# Tuning a minibinder along a strand of acylphosphatase

The surface this binder covers on bacterial acylphosphatase is a beta strand near the end of the chain, together with part of a neighbouring helix. The strand offers backbone groups for hydrogen bonding and a mix of charged and hydrophobic side chains.

Target sequence: MKHFNITITGKVQGVFFRKYTLEQAIQLGVKGFVRNEPNGNVYCEVEGEGLELQQFIEWCQKGSPMSDVAKVEIVEGVFRGFTHFTIQR

Starting 90-residue minibinder: EEIILDLSEEDKRVIERLKSEPSPGIRMIFFKDKKGNRYKLVFDKNGTAKLFSKSSPYYIPLGDVVIVLEKVKTKKGIEYRIRLERRKRR

The predicted pose of the binder on its target:
């Protein structure tokens, strides 16, 4: 189990990004949260196994259908033990 | 040999932060240049970065790089430039 802090930059707010992120997280069985940031970025923390996390990160590079993801920044962090994946405010 | 990427000022700043950011594990960034080519930089504990380019569907290694921050005077004032230098190996 690993923990990643993920910052997503681009045309990523107002395009249902968080909704699609939640659906991907449920399909992959990863836990954590996703939120919009005041600066226009989407921020996500995610926990799971290596393969599922790799697939989640690959999705983040594609984003939602109407999005345009320019940059994905990933920093490994300390495991927190999320039990669900949620959309945060 | 040098690999010169035409990056935005924001991207340069983010890459420099990731190079120096303390982390117990991996730090990486997926990004695009101005032509839309996709890249990945992965940072190790020693500050050495590995550069990859996207060759659908995979990222292909281009080699180890060193990130060099240069402070340059221009007609518009002082600018910071980032150059990715490939390390030669025998």
């Amino acid at each position: 189990m690993k923990h990643f802090n993920i910052t997503i930059t681009g045309k990523v707010q107002g395009v249902f990004f968080r909704k699609y992120t939640l659906e991907q997280a449920i399909q992959l069985g990863v836990k954590g949260f996703v939120r919009n940031e005041p600066n226009g970025n989407v921020y996500c923390e995610v926990e799971g196994e290596g393969l599922e996390l790799q697939q989640f990160i690959e999705w983040c590079q594609k984003g939602s259908p109407m999005s345009d993801v320019a940059k994905v920044e990933i920093v490994e962090g300390v495991f927190r033990g999320f039990t669900h994946f949620t959309i945060q405010r | 040999e040098e690999i010169i990427l035409d990056l935005s000022e924001e991207d340069k700043r983010v890459i420099e932060r990731l190079k120096s950011e303390p982390s117990p594990g991996i730090r990486m960034i997926f990004f695009k240049d101005k032509k839309g080519n996709r890249y990945k930089l992965v940072f190790d504990k020693n500050g050495t970065a590995k550069l990859f380019s996207k060759s659908s569907p995979y990222y292909i290694p281009l080699g180890d790089v060193v990130i060099v921050l240069e402070k340059v005077k221009t007609k518009k004032g002082i600018e910071y430039r980032i150059r990715l230098e490939r390390r030669k190996r025998r």

All structures and binding outcomes here are computed predictions, not laboratory measurements.

At the start, the binder's second strand pairs with the target strand. Backbone hydrogen bonds join M28 to target I74, F30 to target V72, and I26, in the preceding loop, to target E76. The binder's first helix adds salt bridges to target K71 and E73.

Each step mutates the baseline, the best design so far, and is compared with it. Residues belong to the binder unless labelled as the target's.

## Step 1: R27->K

R27->K comes out far ahead in the prediction and becomes the baseline. On the second strand, lysine rests against target V75 as arginine did, keeping the positive charge with a smaller tip. Nearby, E21 no longer sits close to target E73, and I29 loses its contact with target K71. Easing the repulsion between those glutamates may contribute to the gain.

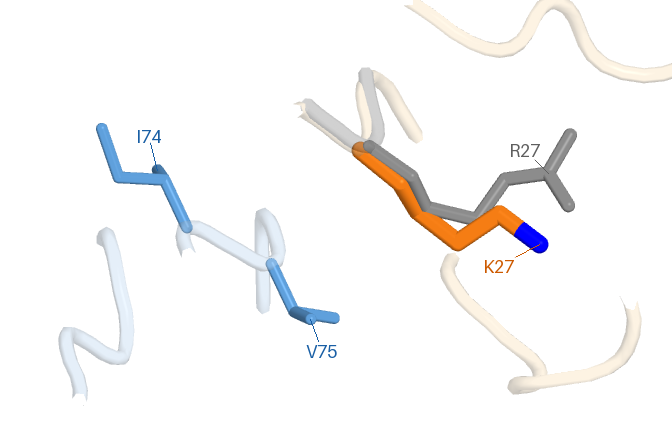
R27->K beside target I74 and V75, with the old side chain gray, the new one orange and target residues blue. Each close-up shows one of several predicted models, with close polar atoms joined by dashes; the discussion ignores those that don't recur across predictions.

## Step 2: F31->E + K32->Y

The calculation strongly disfavors F31->E + K32->Y. In the baseline's second strand, F31 lies against target K71, while K32 forms a salt bridge with target D68 and touches target A70. With that ring and positive charge replaced, the binder cannot be placed reliably on the target. Either mutation, or both, could be responsible.

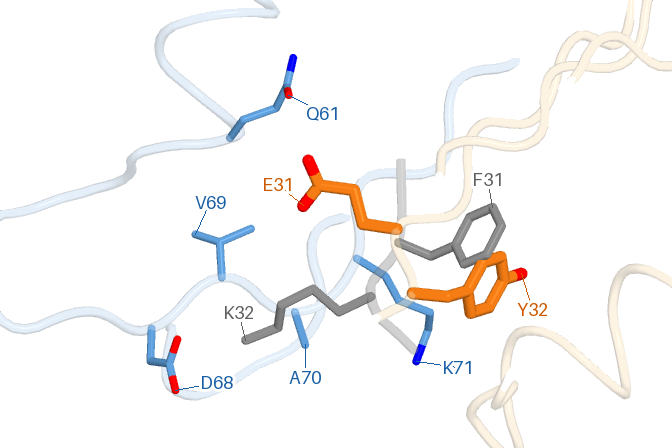
F31->E + K32->Y laid onto the earlier design's pose, with target Q61, D68, V69, A70 and K71.

## Step 3: I29->A

I29->A gives a poorer predicted binder. Isoleucine reaches from the second strand to target E73, whereas alanine only grazes target V72 and E73. V14 in the first helix picks up contact with target E73, but apparently cannot make up for the missing hydrophobic bulk.

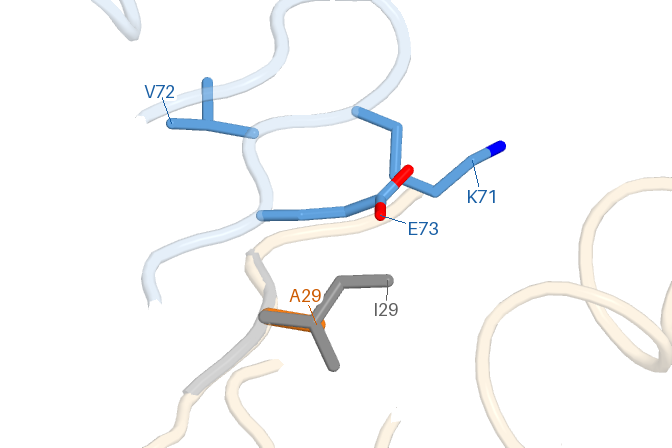
I29->A with target K71, V72 and E73.

## Step 4: I29->E

With I29->E, the design falls far behind in the prediction. No dependable bound arrangement emerges, so the new contacts are unknown. Because isoleucine sat against target E73, a likely explanation is that glutamate brings negative charge up to negative charge, on top of removing hydrophobic surface.

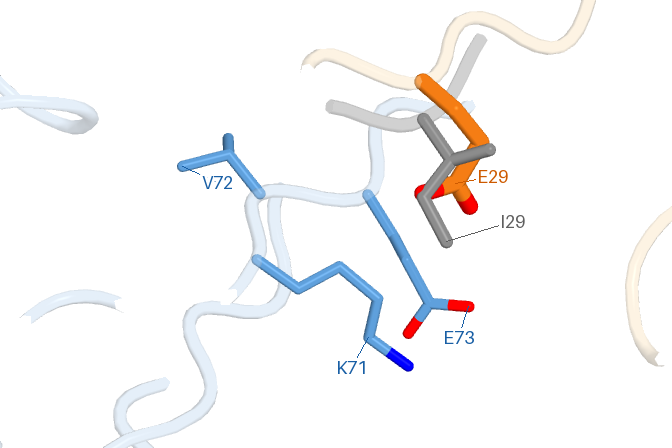
I29->E near target K71, V72 and E73.

## Step 5: S23->P + I29->V

S23->P + I29->V is heavily disfavored, and the binder's position becomes uncertain. In the loop before the second strand, S23 had hydrogen bonded to the backbone of target E76. Proline lacks serine's hydroxyl and restricts the chain, while valine shortens the side chain that met target E73. Their effects cannot be separated here.

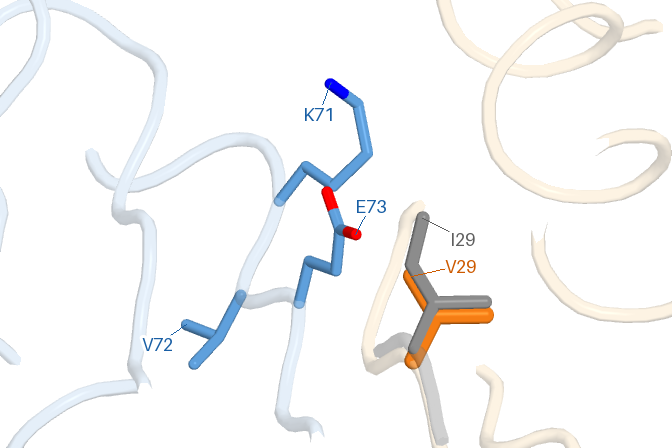
I29->V alongside target K71, V72 and E73.

## Step 6: I26->H

I26->H leaves the prediction about level, so the baseline stays. Histidine gives up isoleucine's contact with target F4 but retains the hydrogen bonds to target E76, and E21 again approaches target E73. Those bonds use the backbone of residue 26, which may explain why this loop position accepts a quite different side chain.

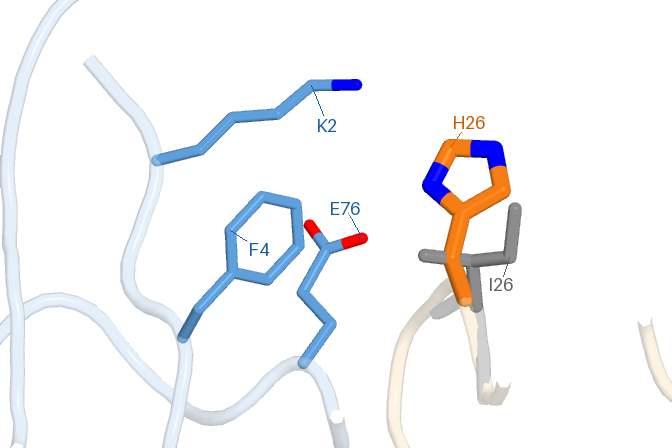
I26->H with target K2, F4 and E76.

## Step 7: G25->L

G25->L comes out behind in the prediction. Leucine settles against target E76, which glycine only brushed, and I29 gains contact with target K71. The surrounding loop, however, loosens its hold: E21 leaves target V75, and both the S23 hydrogen bond and the P24 contact with target E76 disappear. Glycine may permit a loop shape that larger residues resist.

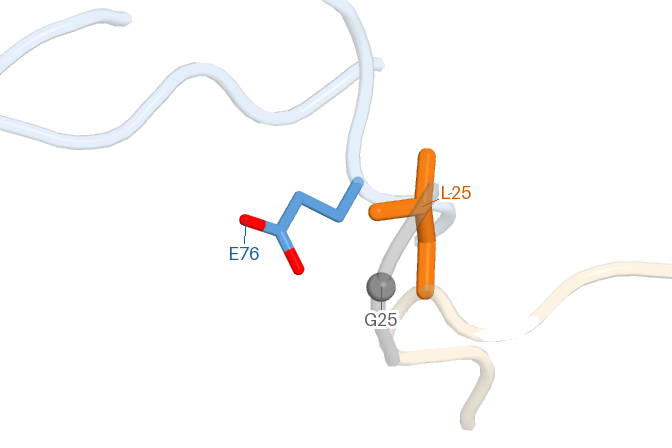
G25->L next to target E76.

## Step 8: G25->R

G25->R makes a much poorer predicted binder. Arginine touches target E76 without forming a salt bridge, despite their opposite charges. E21, S23 and P24 lose the same contacts as with leucine, again suggesting a disturbed loop. The contacts do not explain why arginine costs more.

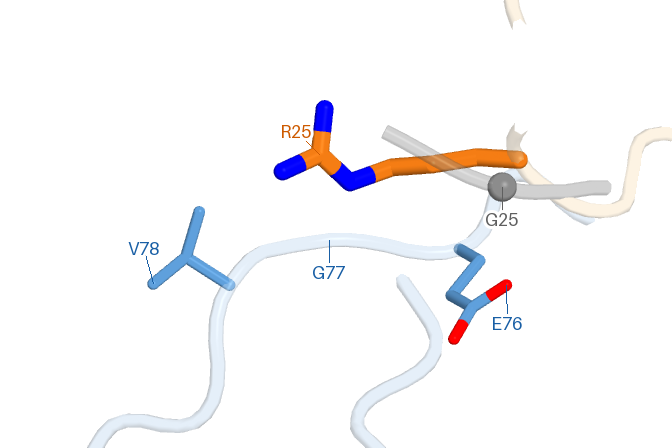
G25->R with target E76, G77 and V78.

## Step 9: D11->W + F30->Y

The pair D11->W + F30->Y lands far behind in the prediction. In the first helix, tryptophan still touches target K71 but cannot make aspartate's salt bridge. On the second strand, tyrosine keeps the backbone bond to target V72 and the contacts with target I57, Q61 and I74, yet stops nestling against that valine.

E21 also leaves target V75, while I29 reaches target K71 and K32 gains a backbone bond to target A70. The lost charge pair or a hydroxyl in a largely hydrophobic patch could each be costly.

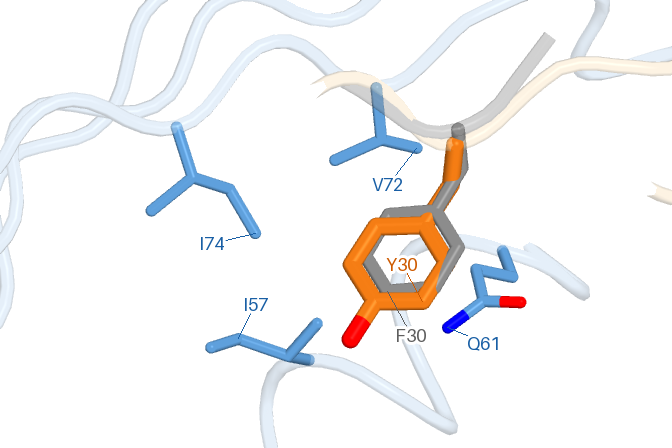
F30->Y among target I57, Q61, V72 and I74.

## Step 10: K32->R

K32->R makes little difference to the calculation and is not kept. Arginine reproduces lysine's salt bridge to target D68 and its contact with target A70, as might be expected of another long, positive side chain.

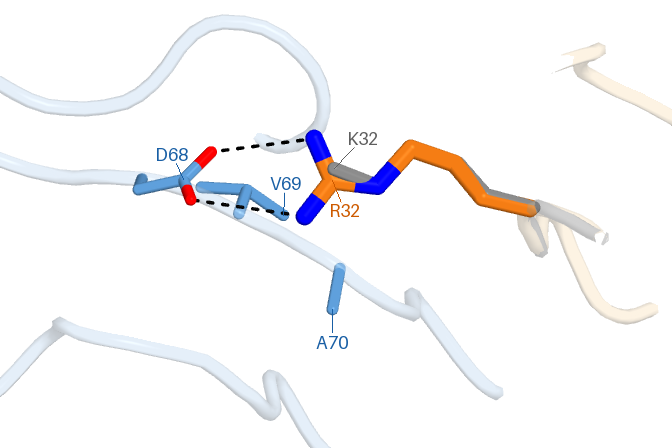
K32->R beside target D68, V69 and A70.

## Step 11: K34->L + V68->D

K34->L + V68->D is favored by the calculation, and both mutations join the baseline. These binder loop positions have no lasting contact with the target before or after. Elsewhere, K32 gains a backbone hydrogen bond to target A70, extending the strand pairing, and D11 loses its close packing with target K71 while keeping the salt bridge. The benefit is presumably indirect and cannot be assigned to either mutation alone.

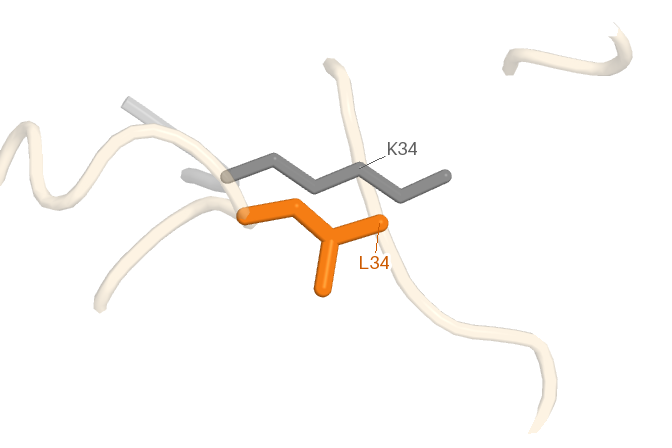
K34->L, with no target residue near enough to be drawn.

## Step 12: G25->H

The calculation disfavors G25->H. Histidine makes fuller contact with target E76, K27 meets target V75 and I29 meets target K71, but the loop contacts of E21, S23 and P24 with target V75 and E76 are lost again. Hydrophobic, charged and aromatic replacements share this pattern, which suggests that losing glycine is itself the problem.

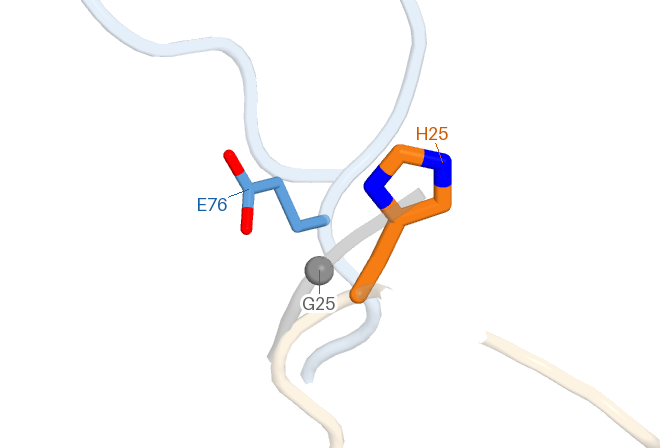
G25->H next to target E76.

## Step 13: K32->I

K32->I roughly ties with the baseline in the prediction and is not adopted. The salt bridge to target D68 and the packing against target A70 go, as does the R38 hydrogen bond to the backbone of target V69. The backbone bond to target A70 survives, and K27 gains contact with target V75. Positive charge at position 32 therefore seems dispensable.

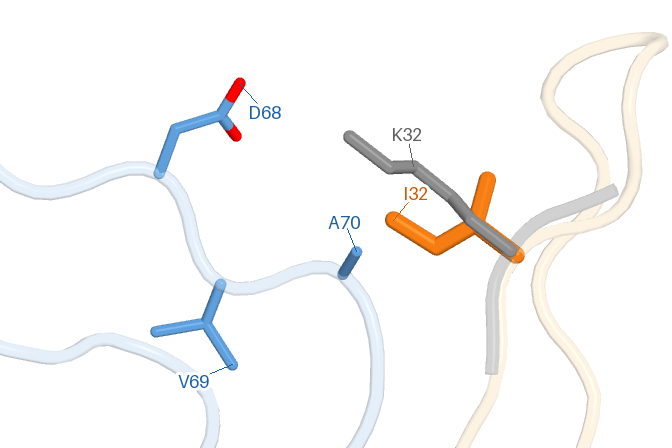
K32->I beside target D68, V69 and A70.

## Step 14: I26->F + K27->F

I26->F + K27->F yields a far poorer predicted binder, with no trustworthy placement on the target. Previously, I26 bonded through its backbone to target E76, and K27 lightly brushed target I74 and V75. Adjacent bulky rings may disrupt the entry into the paired strand, though neither is tested alone.

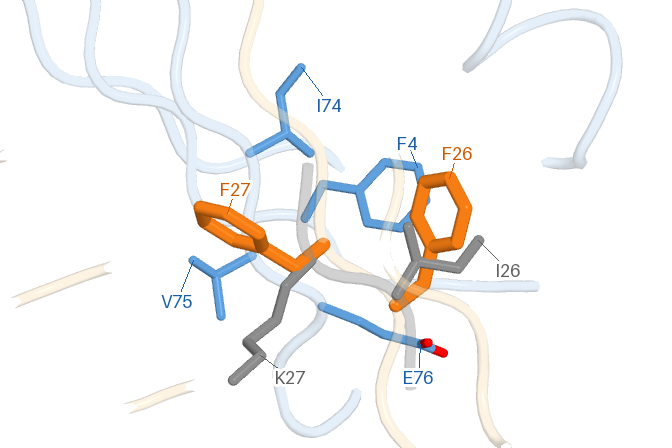
I26->F + K27->F with target F4, I74, V75 and E76.

## Step 15: E21->D

After E21->D, the prediction is essentially unchanged, and the baseline stands. The shorter loop residue scarcely reaches target V75. S23 loses its bond to target E76 and P24 leaves target E76 and G77, while V14 and I29 gain contacts with target E73 and K71, respectively. Similar losses accompanied the G25 mutations, so those contacts alone probably do not explain the preference for glycine.

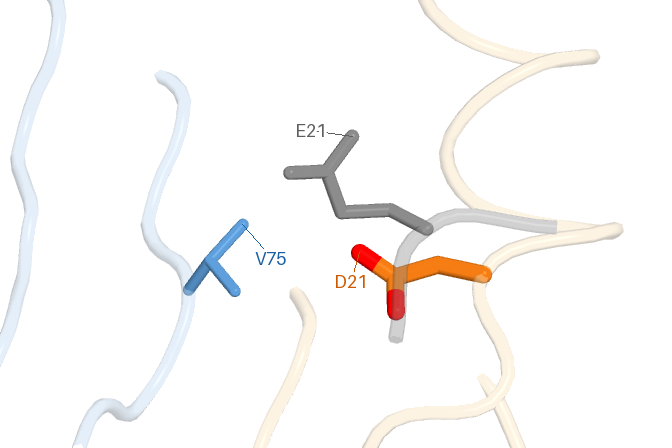
E21->D near target V75.

## Step 16: P24->H + I26->V

P24->H + I26->V comes out about even in the prediction and is not carried forward. Where proline lay against target E76 and G77, histidine forms a backbone bond to target E76 and touches target G77 and V78. Valine preserves the bonds to target E76 and adds contact with target F4. These gains may offset the loss of the S23 bond and of E21's contact with target V75.

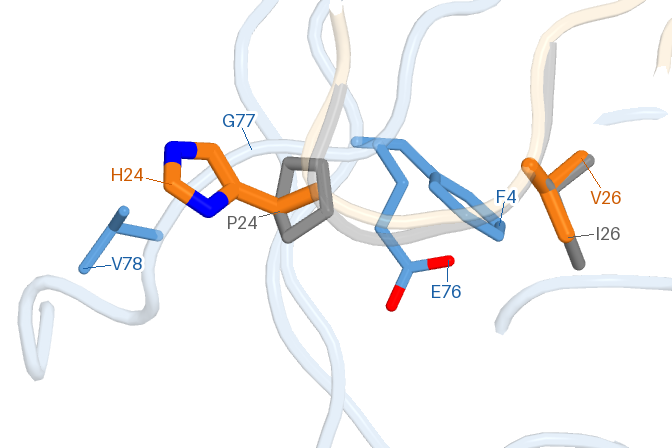
P24->H + I26->V with target F4, E76, G77 and V78.

## Step 17: S23->Y + F31->H

S23->Y + F31->H is strongly disfavored by the calculation. Tyrosine loses serine's bond to target E76 and finds no stable replacement, while histidine only skims target A70 and K71, where phenylalanine lay against the lysine. L18 also parts from target E73, and P24 from target E76 and G77. Both loop and strand lose contacts, so either mutation could matter.

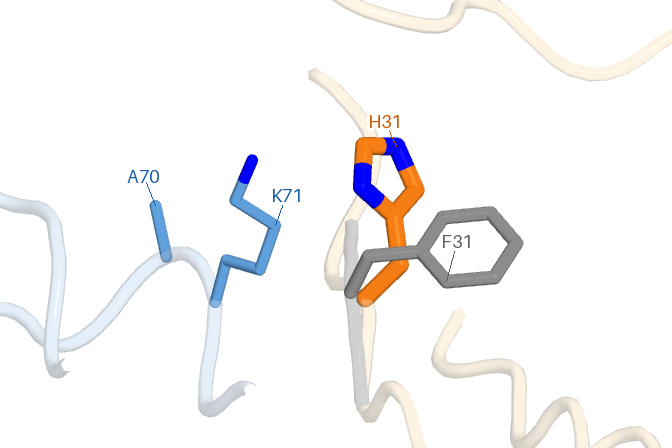
F31->H beside target A70 and K71.

## Step 18: F31->V

On its own, F31->V drops the design far behind in the prediction. Valine still touches target K71. Packing is lost between E21 and target V75 and between K32 and target A70, but gained between the first helix and target K71 and E73. That exchange hardly explains so large a fall. The phenyl ring may cover the target lysine's hydrocarbon stem better, or support the binder's own fold.

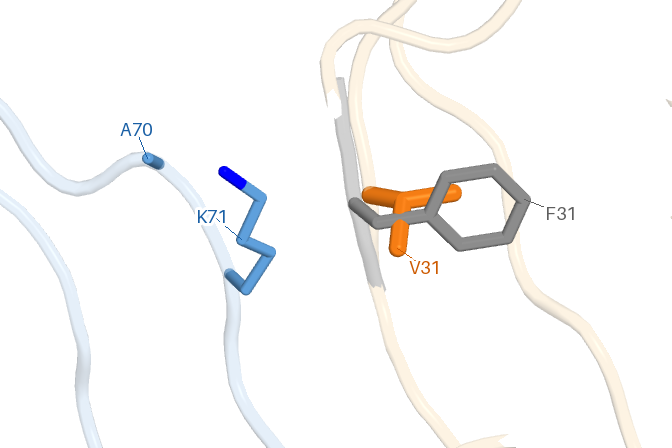
F31->V beside target A70 and K71.

## Step 19: M28->F

M28->F is on a par with the baseline as a predicted binder, and methionine stays. Phenylalanine preserves both the backbone bond and the packing with target I74. Added contacts from V14, I26 and K27 to target E73, E76 and V75, respectively, bring no clear benefit. This strand position appears to accept either large hydrophobic side chain.

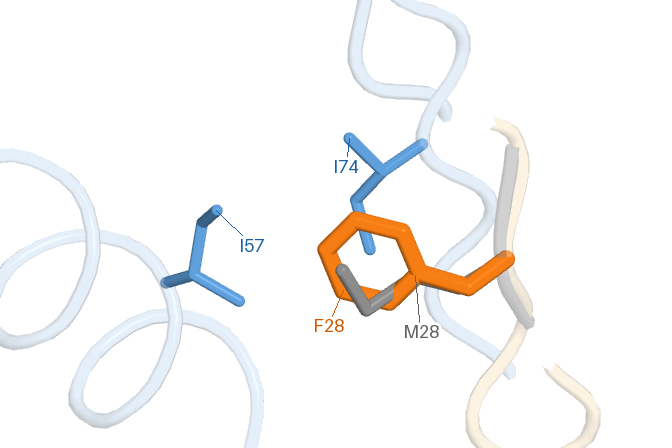
M28->F with target I57 and I74.

## The final design: R27->K + K34->L + V68->D

The best design overall is the baseline set in step 11. It is a far better predicted binder than the start, and its interface is modelled with confidence.

Final sequence: EEIILDLSEEDKRVIERLKSEPSPGIKMIFFKDLKGNRYKLVFDKNGTAKLFSKSSPYYIPLGDVVIDLEKVKTKKGIEYRIRLERRKRR

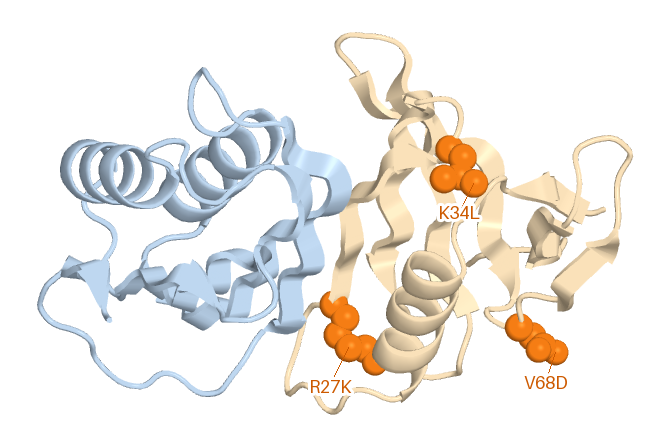
The whole final complex, with the target pale blue, the binder pale orange and side chains that differ from the start as orange spheres.

## What this target wants from a binder

The predictions favor a strand paired along the target's own, with backbone bonds from binder positions 26, 28, 30 and 32 to target E76, I74, V72 and A70. Hydrophobic side chains accompany that pairing: methionine or phenylalanine at 28, isoleucine at 29, and phenylalanine at 30 and 31. Salt bridges from D11 and R17 to target K71 and E73 flank it, although D11 and F30 were only changed together and R17 was never changed.

Lysine is strongly preferred to arginine at 27, and glycine at 25 is favored over every replacement tried. There is more freedom at 21, 24, 26 and 32, where some substitutions leave the prediction level. L34 and binder D68 help as a pair without steadily touching the target.

The predictions argue against adding a side chain at 25, putting alanine or a negative charge at 29, and shrinking F31 to valine. Replacing S23 or placing phenylalanines at 26 and 27 also looks risky, though that evidence comes only from combined mutations.